The starting design is an 85-residue minibinder that lays one strand and a helix against its target, a GAE domain-containing protein from Actinomycetota. All structures and binding effects described here are predictions, obtained by evaluating computer-generated interfaces rather than by experiment.

Target: MLAITEDAAAAIESIVSSSGLPAGAGLRITQELNMEAEGKARTDLRLSLVESAEAGDQVLEGTQIFLEPEAAEFLDNKLLDADVEGEEVRFSLDVQAESL

Starting binder: SLNYKKLFNYRLSVFEFDDELFSYFEDALDDFFNDDFDEEEYEEVLEEAYEIFRRYYPEYSDREAFYLFRNYIRLIKIYLKLKKQ

Modelled complex:
Amino acid sequence: MLAITEDAAAAIESIVSSSGLPAGAGLRITQELNMEAEGKARTDLRLSLVESAEAGDQVLEGTQIFLEPEAAEFLDNKLLDADVEGEEVRFSLDVQAESL
Amino acid sequence: SLNYKKLFNYRLSVFEFDDELFSYFEDALDDFFNDDFDEEEYEEVLEEAYEIFRRYYPEYSDREAFYLFRNYIRLIKIYLKLKKQ
Repeated sequence: MLAITEDAAAAIESIVSSSGLPAGAGLRITQELNMEAEGKARTDLRLSLVESAEAGDQVLEGTQIFLEPEAAEFLDNKLLDADVEGEEVRFSLDVQAESL
Repeated sequence: SLNYKKLFNYRLSVFEFDDELFSYFEDALDDFFNDDFDEEEYEEVLEEAYEIFRRYYPEYSDREAFYLFRNYIRLIKIYLKLKKQ
């Protein structure tokens, strides 16, 4: 299951609470294949404000994070972190360390 | 400043494909972009593709490599389907 840092949780709560969206809003994480003009291909995560989770989304317990099913599978061993610099939020993704 | 609501939308690059590897996978999966294919042939193609993927990314654990590979295959097949429309 995706893990999030205290910094990421705080950043997401701030983003959602500042949005003016109704109760039930959150940050939805999806995956995309991006084909840039320079011919580079990459997979991206897209984090977007939404008014509610979609059917089939995984809702992370105790959070306002909604995961598209395929994204939830990819993110199962990941740690989402955030760094706040002034008014900007920068997210990063690491692999969870296995315990023990 | 503008007088309308701005929705947060953030993109995080997860994985940038090696151009040569992308071209290989595109060619290898060209006949399998839809669901009308021989399952045994498809499995053989995937086994070979995974071996090549592992050689390009030996630094990933088996678990991480498996997640990346499966996701990569899914996205390439979607790309091929759209390209052929």

The binder's first strand and its flanking loops, from F8 to F17, run antiparallel to a target strand, making backbone hydrogen bonds with target L49, L47, L45, T43 and A41. Binder F8, Y10, L12 and V14 rest against largely hydrophobic surface, while R11 forms a salt bridge with target D44. The binder's first helix brings F22 to target M35 and A41, and its third helix stretches from target D76 and K78 across F74 to L33 and M35. Each mutant is compared with the baseline, the best design up to that point.

With V14D/F15L, the binder's predicted affinity for the target falls. Both strand residues originally hydrogen-bond to target T43 through their backbones, and V14 also nestles against target D44, L45 and F74. The mutant cannot be placed reliably, so its contacts are unknown. Aspartate is a plausible cause, since it would bring a charge into a hydrophobic site beside another acid, but F15L may contribute.

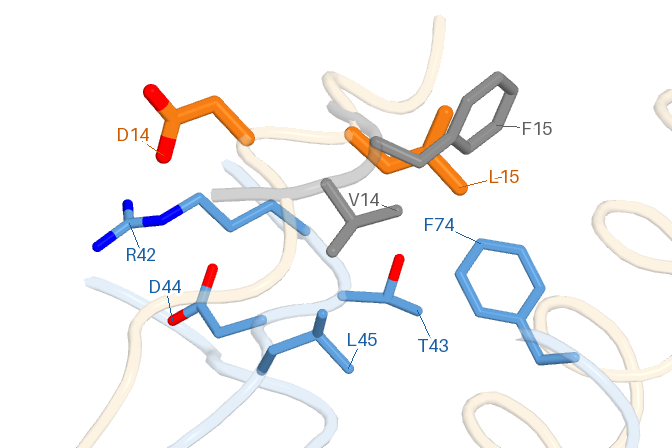
V14D/F15L near target T43, D44, L45 and F74, overlaid on the baseline pose, with old side chains gray, new ones orange and target residues blue. The close-ups each come from a single predicted structure, whose polar contacts are dashed; a bond that most other predictions lack is treated as absent in the text.

Y67F/L75I renders the binder more potent at binding the target in the model. In the third helix, Y67 lay against target E73, whereas F67 meets target Q31, T43, E70 and F74. I75 keeps the leucine's contact with target L33 and adds M35 and A41. Nearby, binder R74 gains a salt bridge with target E70, although binder E64 loses its hydrogen bond to target N77. Removing a hydroxyl and reshaping an aliphatic side chain seem to seat the helix more snugly. Both substitutions enter the baseline.

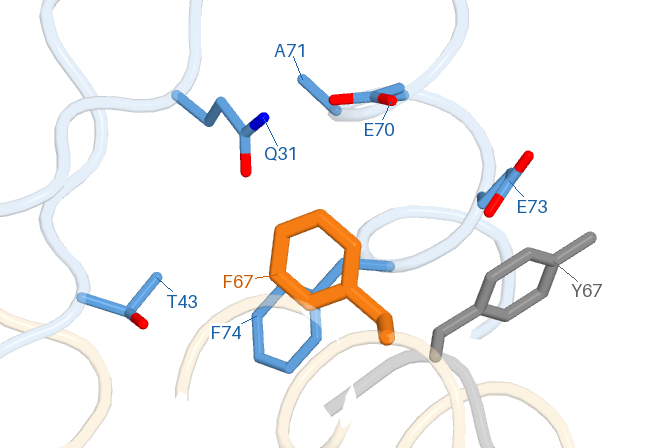
Y67F among target Q31, T43, E70, E73 and F74, with the old binder overlaid on the new pose.

Our model estimates that N71Y/I75S diminishes binding. On the same helix, N71 hydrogen-bonds to target Q31 and touches L33, while I75 covers target L33, M35 and A41. No dependable pose emerges for the mutant. Tyrosine may be too large for the asparagine's place, and serine too small and polar to cover the hydrophobic patch.

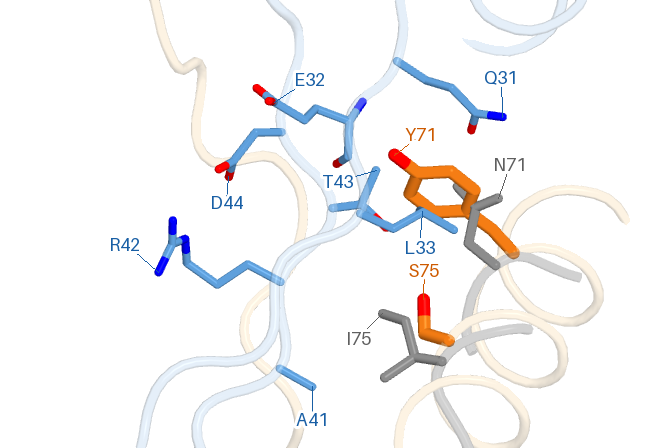
N71Y/I75S near target Q31, L33 and A41, overlaid on the baseline pose.

The model suggests that L12Q/F22N leaves affinity much lower than before. In the baseline, strand residue L12 pairs with the backbone of target L45 and touches L93, and helix residue F22 lies against target M35 and A41. The mutant's placement is uncertain, but exchanging both hydrophobic side chains for amides probably removes favorable burial.

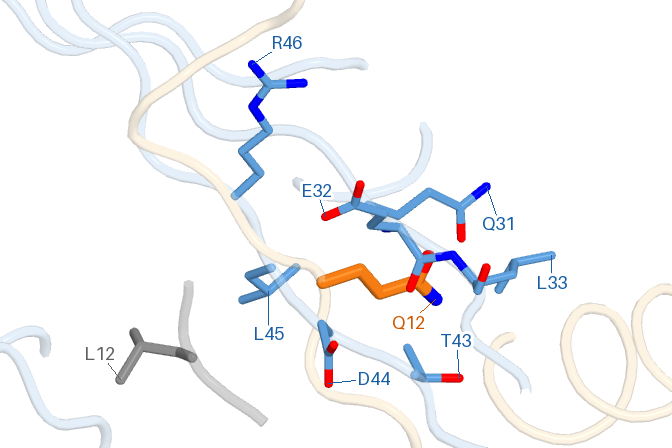
L12Q beside target D44, L45 and R46, overlaid on the baseline pose.

When the binder is modified by L7Y/E64R, its predicted affinity falls sharply. Loop residue L7 has no consistent target contact, whereas E64, in the third helix, touches target F74 and forms a salt bridge with K78. Arginine would turn that attraction into repulsion. This is a reasonable explanation, though the mutant's pose is unresolved and L7Y cannot be excluded.

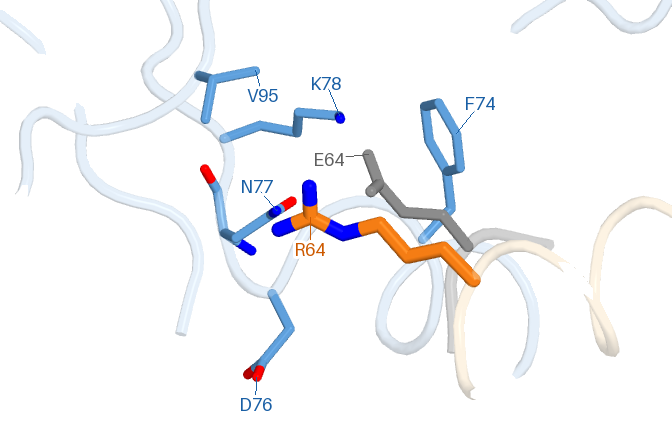
E64R near target F74, D76, N77 and K78, overlaid on the baseline pose.

L12S/F15N is predicted to make the binder far less potent at binding the target, and its position becomes uncertain. The original residues make backbone hydrogen bonds to target L45 and T43, respectively. Serine and asparagine could in principle do the same, but they offer little hydrophobic surface, and asparagine is poorly suited to strands. Backbone pairing may depend on the side chains that support it.

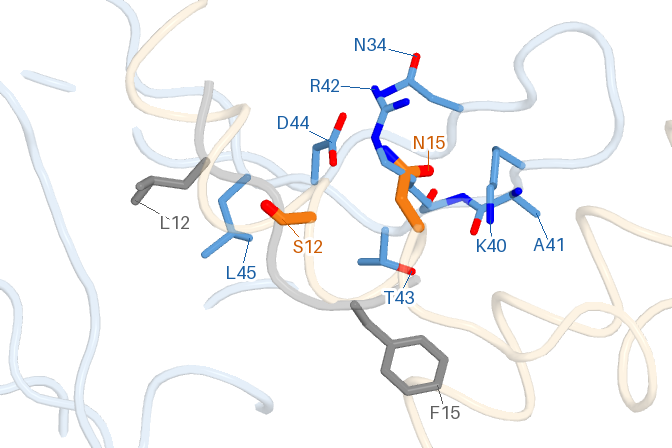
L12S/F15N along target R42, T43, D44 and L45, overlaid on the baseline pose.

By the model's estimate, F15W/I75Y weakens binding, with no trustworthy pose for the mutant. Both substitutions add bulk, one where the strand pairs with target T43 and the other where the helix meets target L33, M35 and A41. Together with the mutant carrying I75S, this hints that position 75 needs a medium-sized aliphatic side chain, although neither substitution is tested alone.

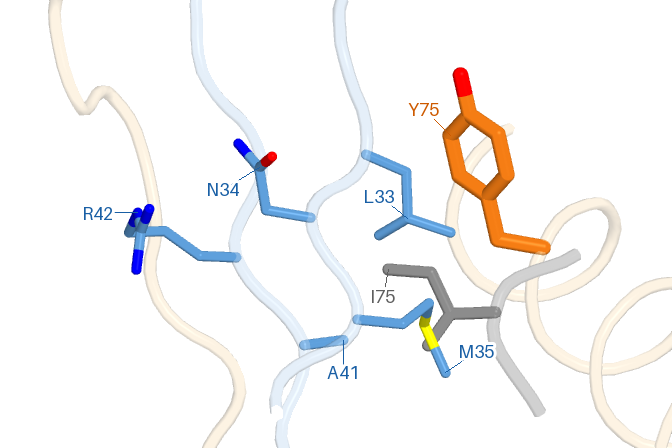
I75Y beside target L33, M35 and A41.

The model suggests that F17E/F22I leaves affinity far below the baseline. F17, in the loop after the strand, touches target A41 and hydrogen-bonds to its backbone, while F22 covers target M35 and A41. The mutant's contacts cannot be established. Losing both rings, and introducing a charge, may leave this end of the interface poorly covered.

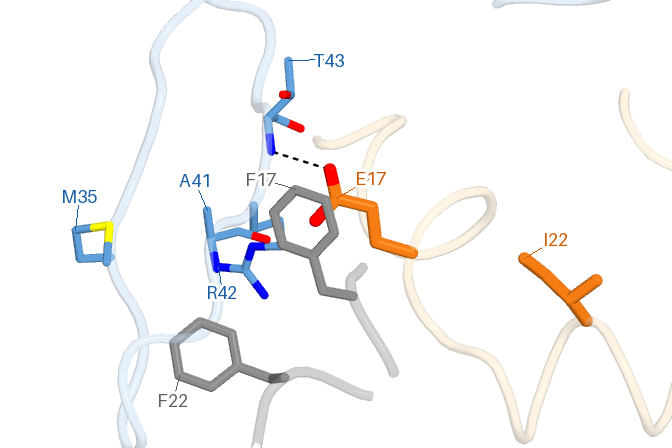
F17E/F22I near target M35, A41, R42 and T43.

With S13T/F17Q, predicted affinity holds about steady. In the strand, T13 retains the serine's hydrogen bond to target D44 and adds contact with R42. Q17 preserves the backbone pairing and contact with target A41, touches K40, and makes a further hydrogen bond to the A41 backbone. A ring therefore seems dispensable at position 17 in this combination, perhaps because the new contacts compensate. The baseline stays as it is.

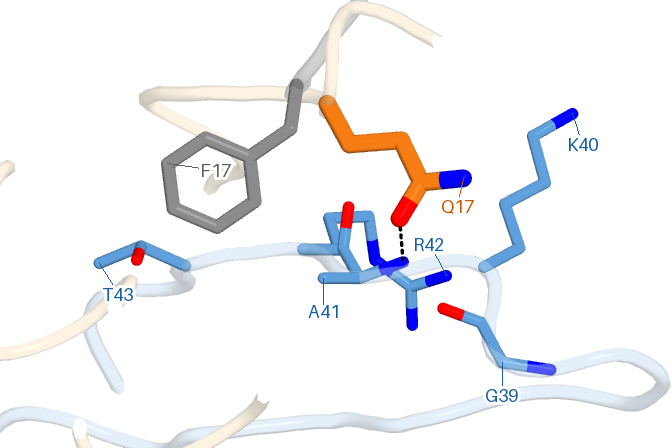
F17Q beside target K40, A41 and R42.

L12K/F15Y renders the binder much less potent at binding the target in the model, which cannot settle on a pose. Lysine puts a charge where L12 touches target L93, and tyrosine adds a hydroxyl to the residue pairing with target T43. Glutamine, serine and lysine at position 12 all accompany large predicted losses, suggesting a need for hydrophobicity there, though each comes with a second substitution.

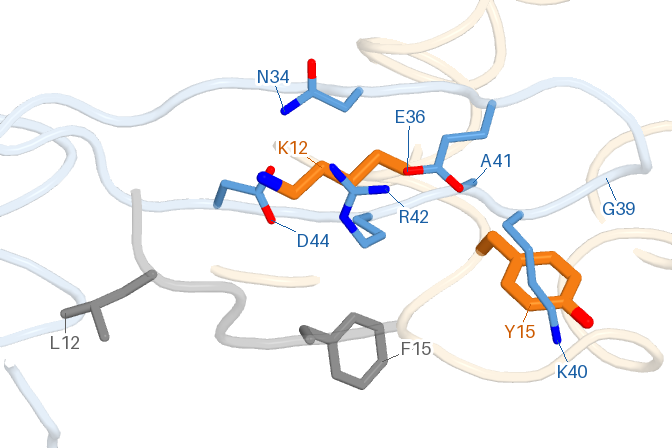
L12K/F15Y near target A41, R42 and D44, overlaid on the baseline pose.

Our model estimates that S1N/D19E boosts binding. The terminal residue has no lasting target contact in either form. In the first helix, D19 formed a salt bridge with target K40, whereas the longer E19 only grazes target G39 and K40, and binder F22 gains contact with target G39. These contacts do not readily explain the improvement. Both substitutions are carried forward.

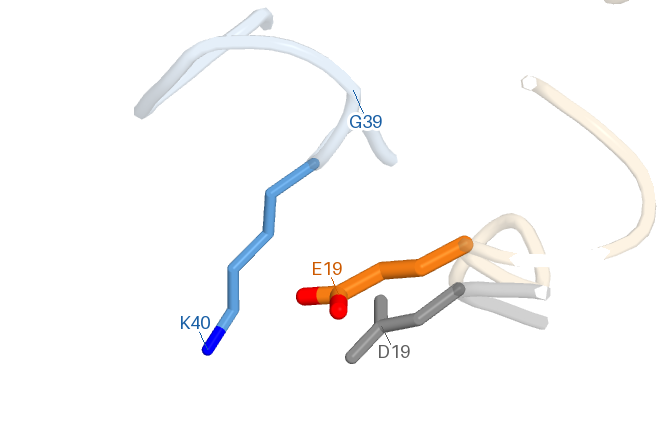
D19E next to target G39 and K40.

The model suggests that Y4N/R11W leaves affinity much lower than before, with the pose in doubt. Loop residue Y4 only brushes target L49. Strand residue R11 forms a salt bridge with target D44, despite lying near the positive target residues R42 and R46. Tryptophan would relieve that repulsion but forfeit the salt bridge, which may matter more.

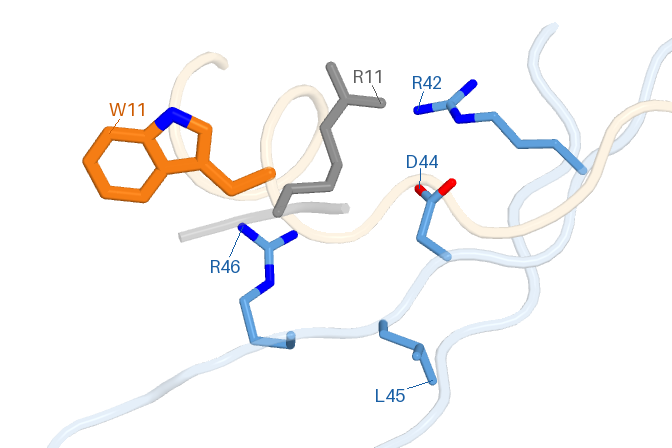
R11W among target R42, D44 and R46, overlaid on the baseline pose.

Under F22Y/F67A, the binder's predicted affinity drops steeply, and it is no longer placed with confidence. F22 gains a hydroxyl near target G39, while F67 loses the ring that contacts target Q31, T43, E70 and F74. A gap beneath the third helix is a likely problem, although the two effects cannot be separated.

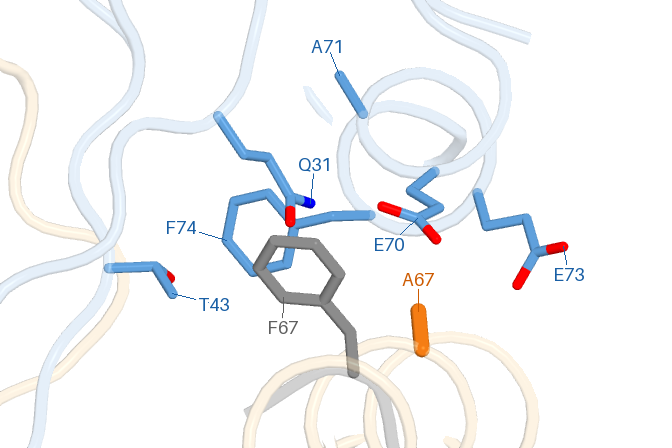
F67A among target Q31, T43, E70 and F74.

L2V/L68M is predicted to make the binder far less potent at binding the target, leaving no reliable pose. L2 lies in the terminal loop without persistent target contact, and L68 rests on target F74 from the third helix. Flexible methionine might fill that space less well than leucine, but the contacts do not account for so large a loss.

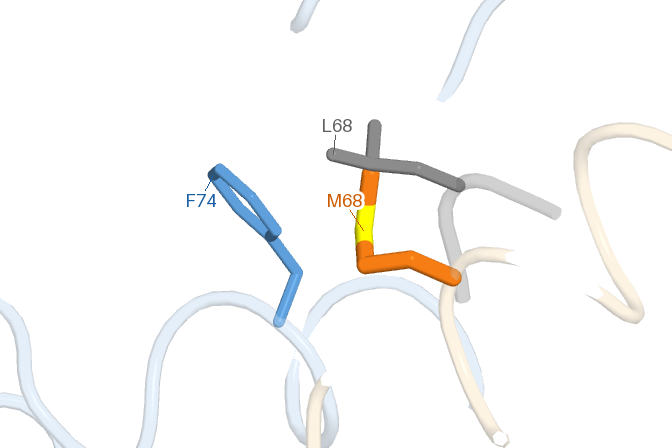
L68M beside target F74, overlaid on the baseline pose.

Our model estimates that L2V/F17V diminishes binding. V2 still makes no regular target contact, and V17 keeps both the backbone hydrogen bond and the contact with target A41. Valine may simply offer less surface than phenylalanine, without the polar compensation available to glutamine. Since a pose survives with L2V here, L68M becomes the likelier cause of the preceding mutant's disruption.

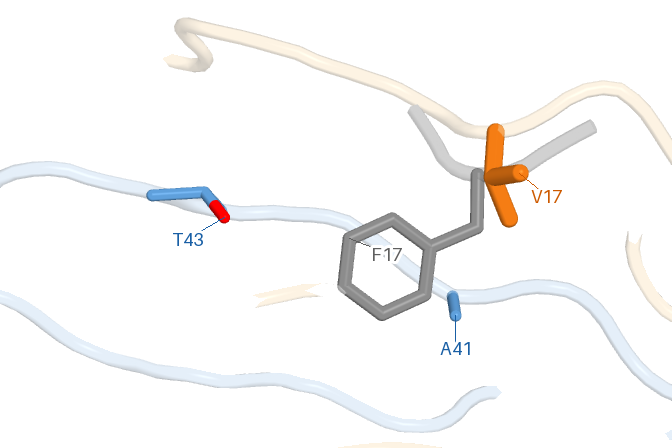
F17V beside target A41 and T43.

The model suggests that Y4W/R11D leaves affinity lower than before, and the mutant's placement is unclear. Tryptophan enlarges the loop residue skimming target L49. Aspartate at position 11 might suit target R42 and R46, but it would face target D44 with a like charge. As with R11W, losing the salt bridge could be responsible, though both mutants also alter Y4.

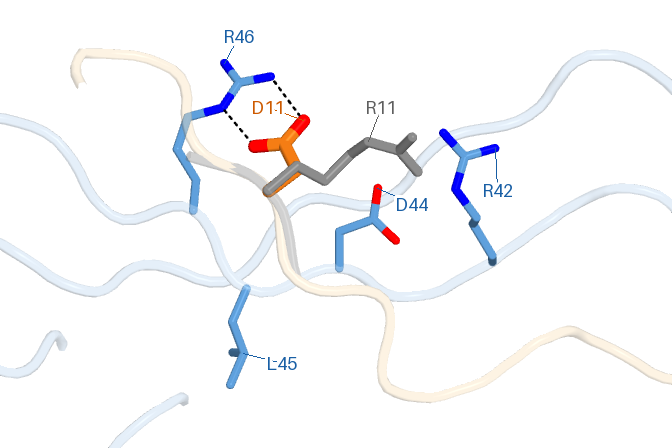
R11D among target R42, D44 and R46.

With F17Y/E64D, predicted affinity rises greatly. Y17 retains the phenylalanine's interactions with target A41, extends to R42 and T43, and hydrogen-bonds to T43, as its added hydroxyl would allow. The shorter D64 keeps the salt bridge with target K78 but gives up the glutamate's contacts with F74 and N77.

Along the strand, binder R11 and E16 gain salt bridges with target E36 and R42, respectively, and binder S13 switches its hydrogen bond from target D44 to R42. Binder F8 and N9 lose some close contact with target L47 and R46. The richer polar network plausibly explains the gain, though neither substitution can claim it alone. Both join the baseline.

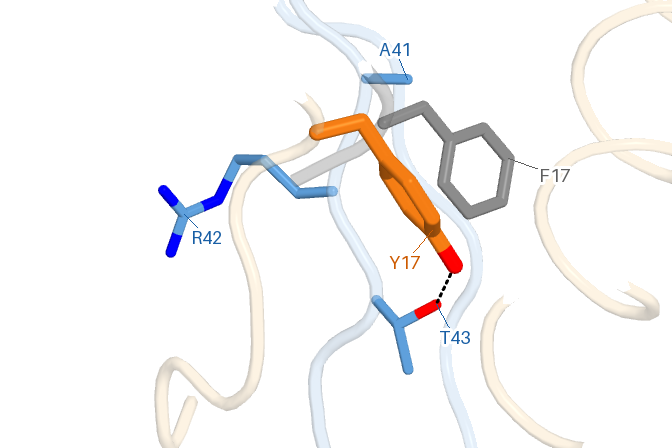
F17Y against target A41, R42 and T43.

K5N/S13F renders the binder much less potent at binding the target in the model. Loop position 5 has no stable target contact before or after. S13 loses its hydrogen bond to target R42, and F13 instead pairs with the backbone of target T43 as the pose shifts. Binder Y10 now pairs with target L45, while binder F8 loses target I15, L27 and L49. Although binder Y4 reaches target I15 and F8 meets target L47, the strand appears to have slipped into a less favorable register.

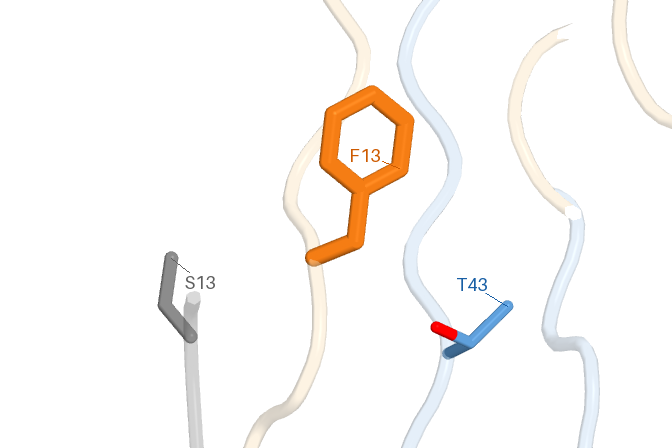
S13F beside target T43, with the old binder overlaid on the new pose.

The best design overall combines S1N/F17Y/D19E/E64D/Y67F/L75I. It is predicted to bind far better than the starting design, and its interface is modelled with confidence. In this final model, binder E19 does form a salt bridge with target K40.

Final binder: NLNYKKLFNYRLSVFEYDEELFSYFEDALDDFFNDDFDEEEYEEVLEEAYEIFRRYYPEYSDRDAFFLFRNYIRIIKIYLKLKKQ

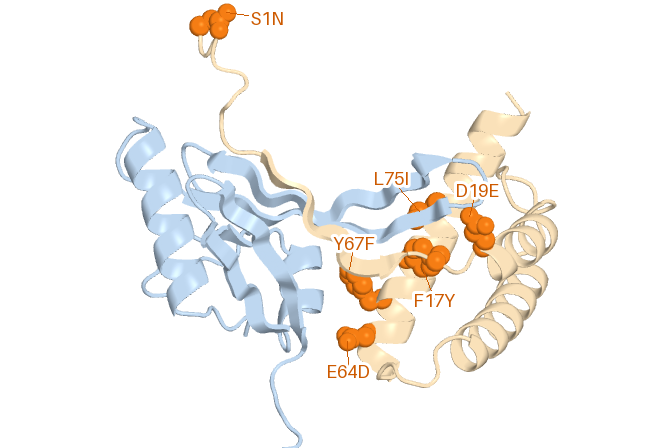
The whole final complex, with the target pale blue, the binder pale orange and side chains that differ from the start shown as orange spheres.

For this target, the predictions favor a binder strand paired in register with target A41 to L49. Binder F8, Y10, L12 and V14 supply hydrophobic side chains for the surface around target I15, L27, L45, F74 and F91. Between them, the favored side chains are polar: arginine at 11 for target D44 and E36, a small hydroxyl-bearing residue at 13, and glutamate at 16 for target R42. Phenylalanine remains the choice at 15, and tyrosine at 17 offers both a ring and a hydrogen bond to target T43.

In the binder's helices, the predictions favor phenylalanine at 22 and 67, leucine at 68, asparagine at 71 for target Q31, and isoleucine at 75 for target L33, M35 and A41. Acids at 19 and 64 complement target K40 and K78. They disfavor polar or charged residues at 12 and 14, charge reversal at 11 or 64, bulky rings at 13, 71 or 75, and very small side chains at 67 or 75. Because every mutant carries paired substitutions, these preferences for individual positions remain inferences.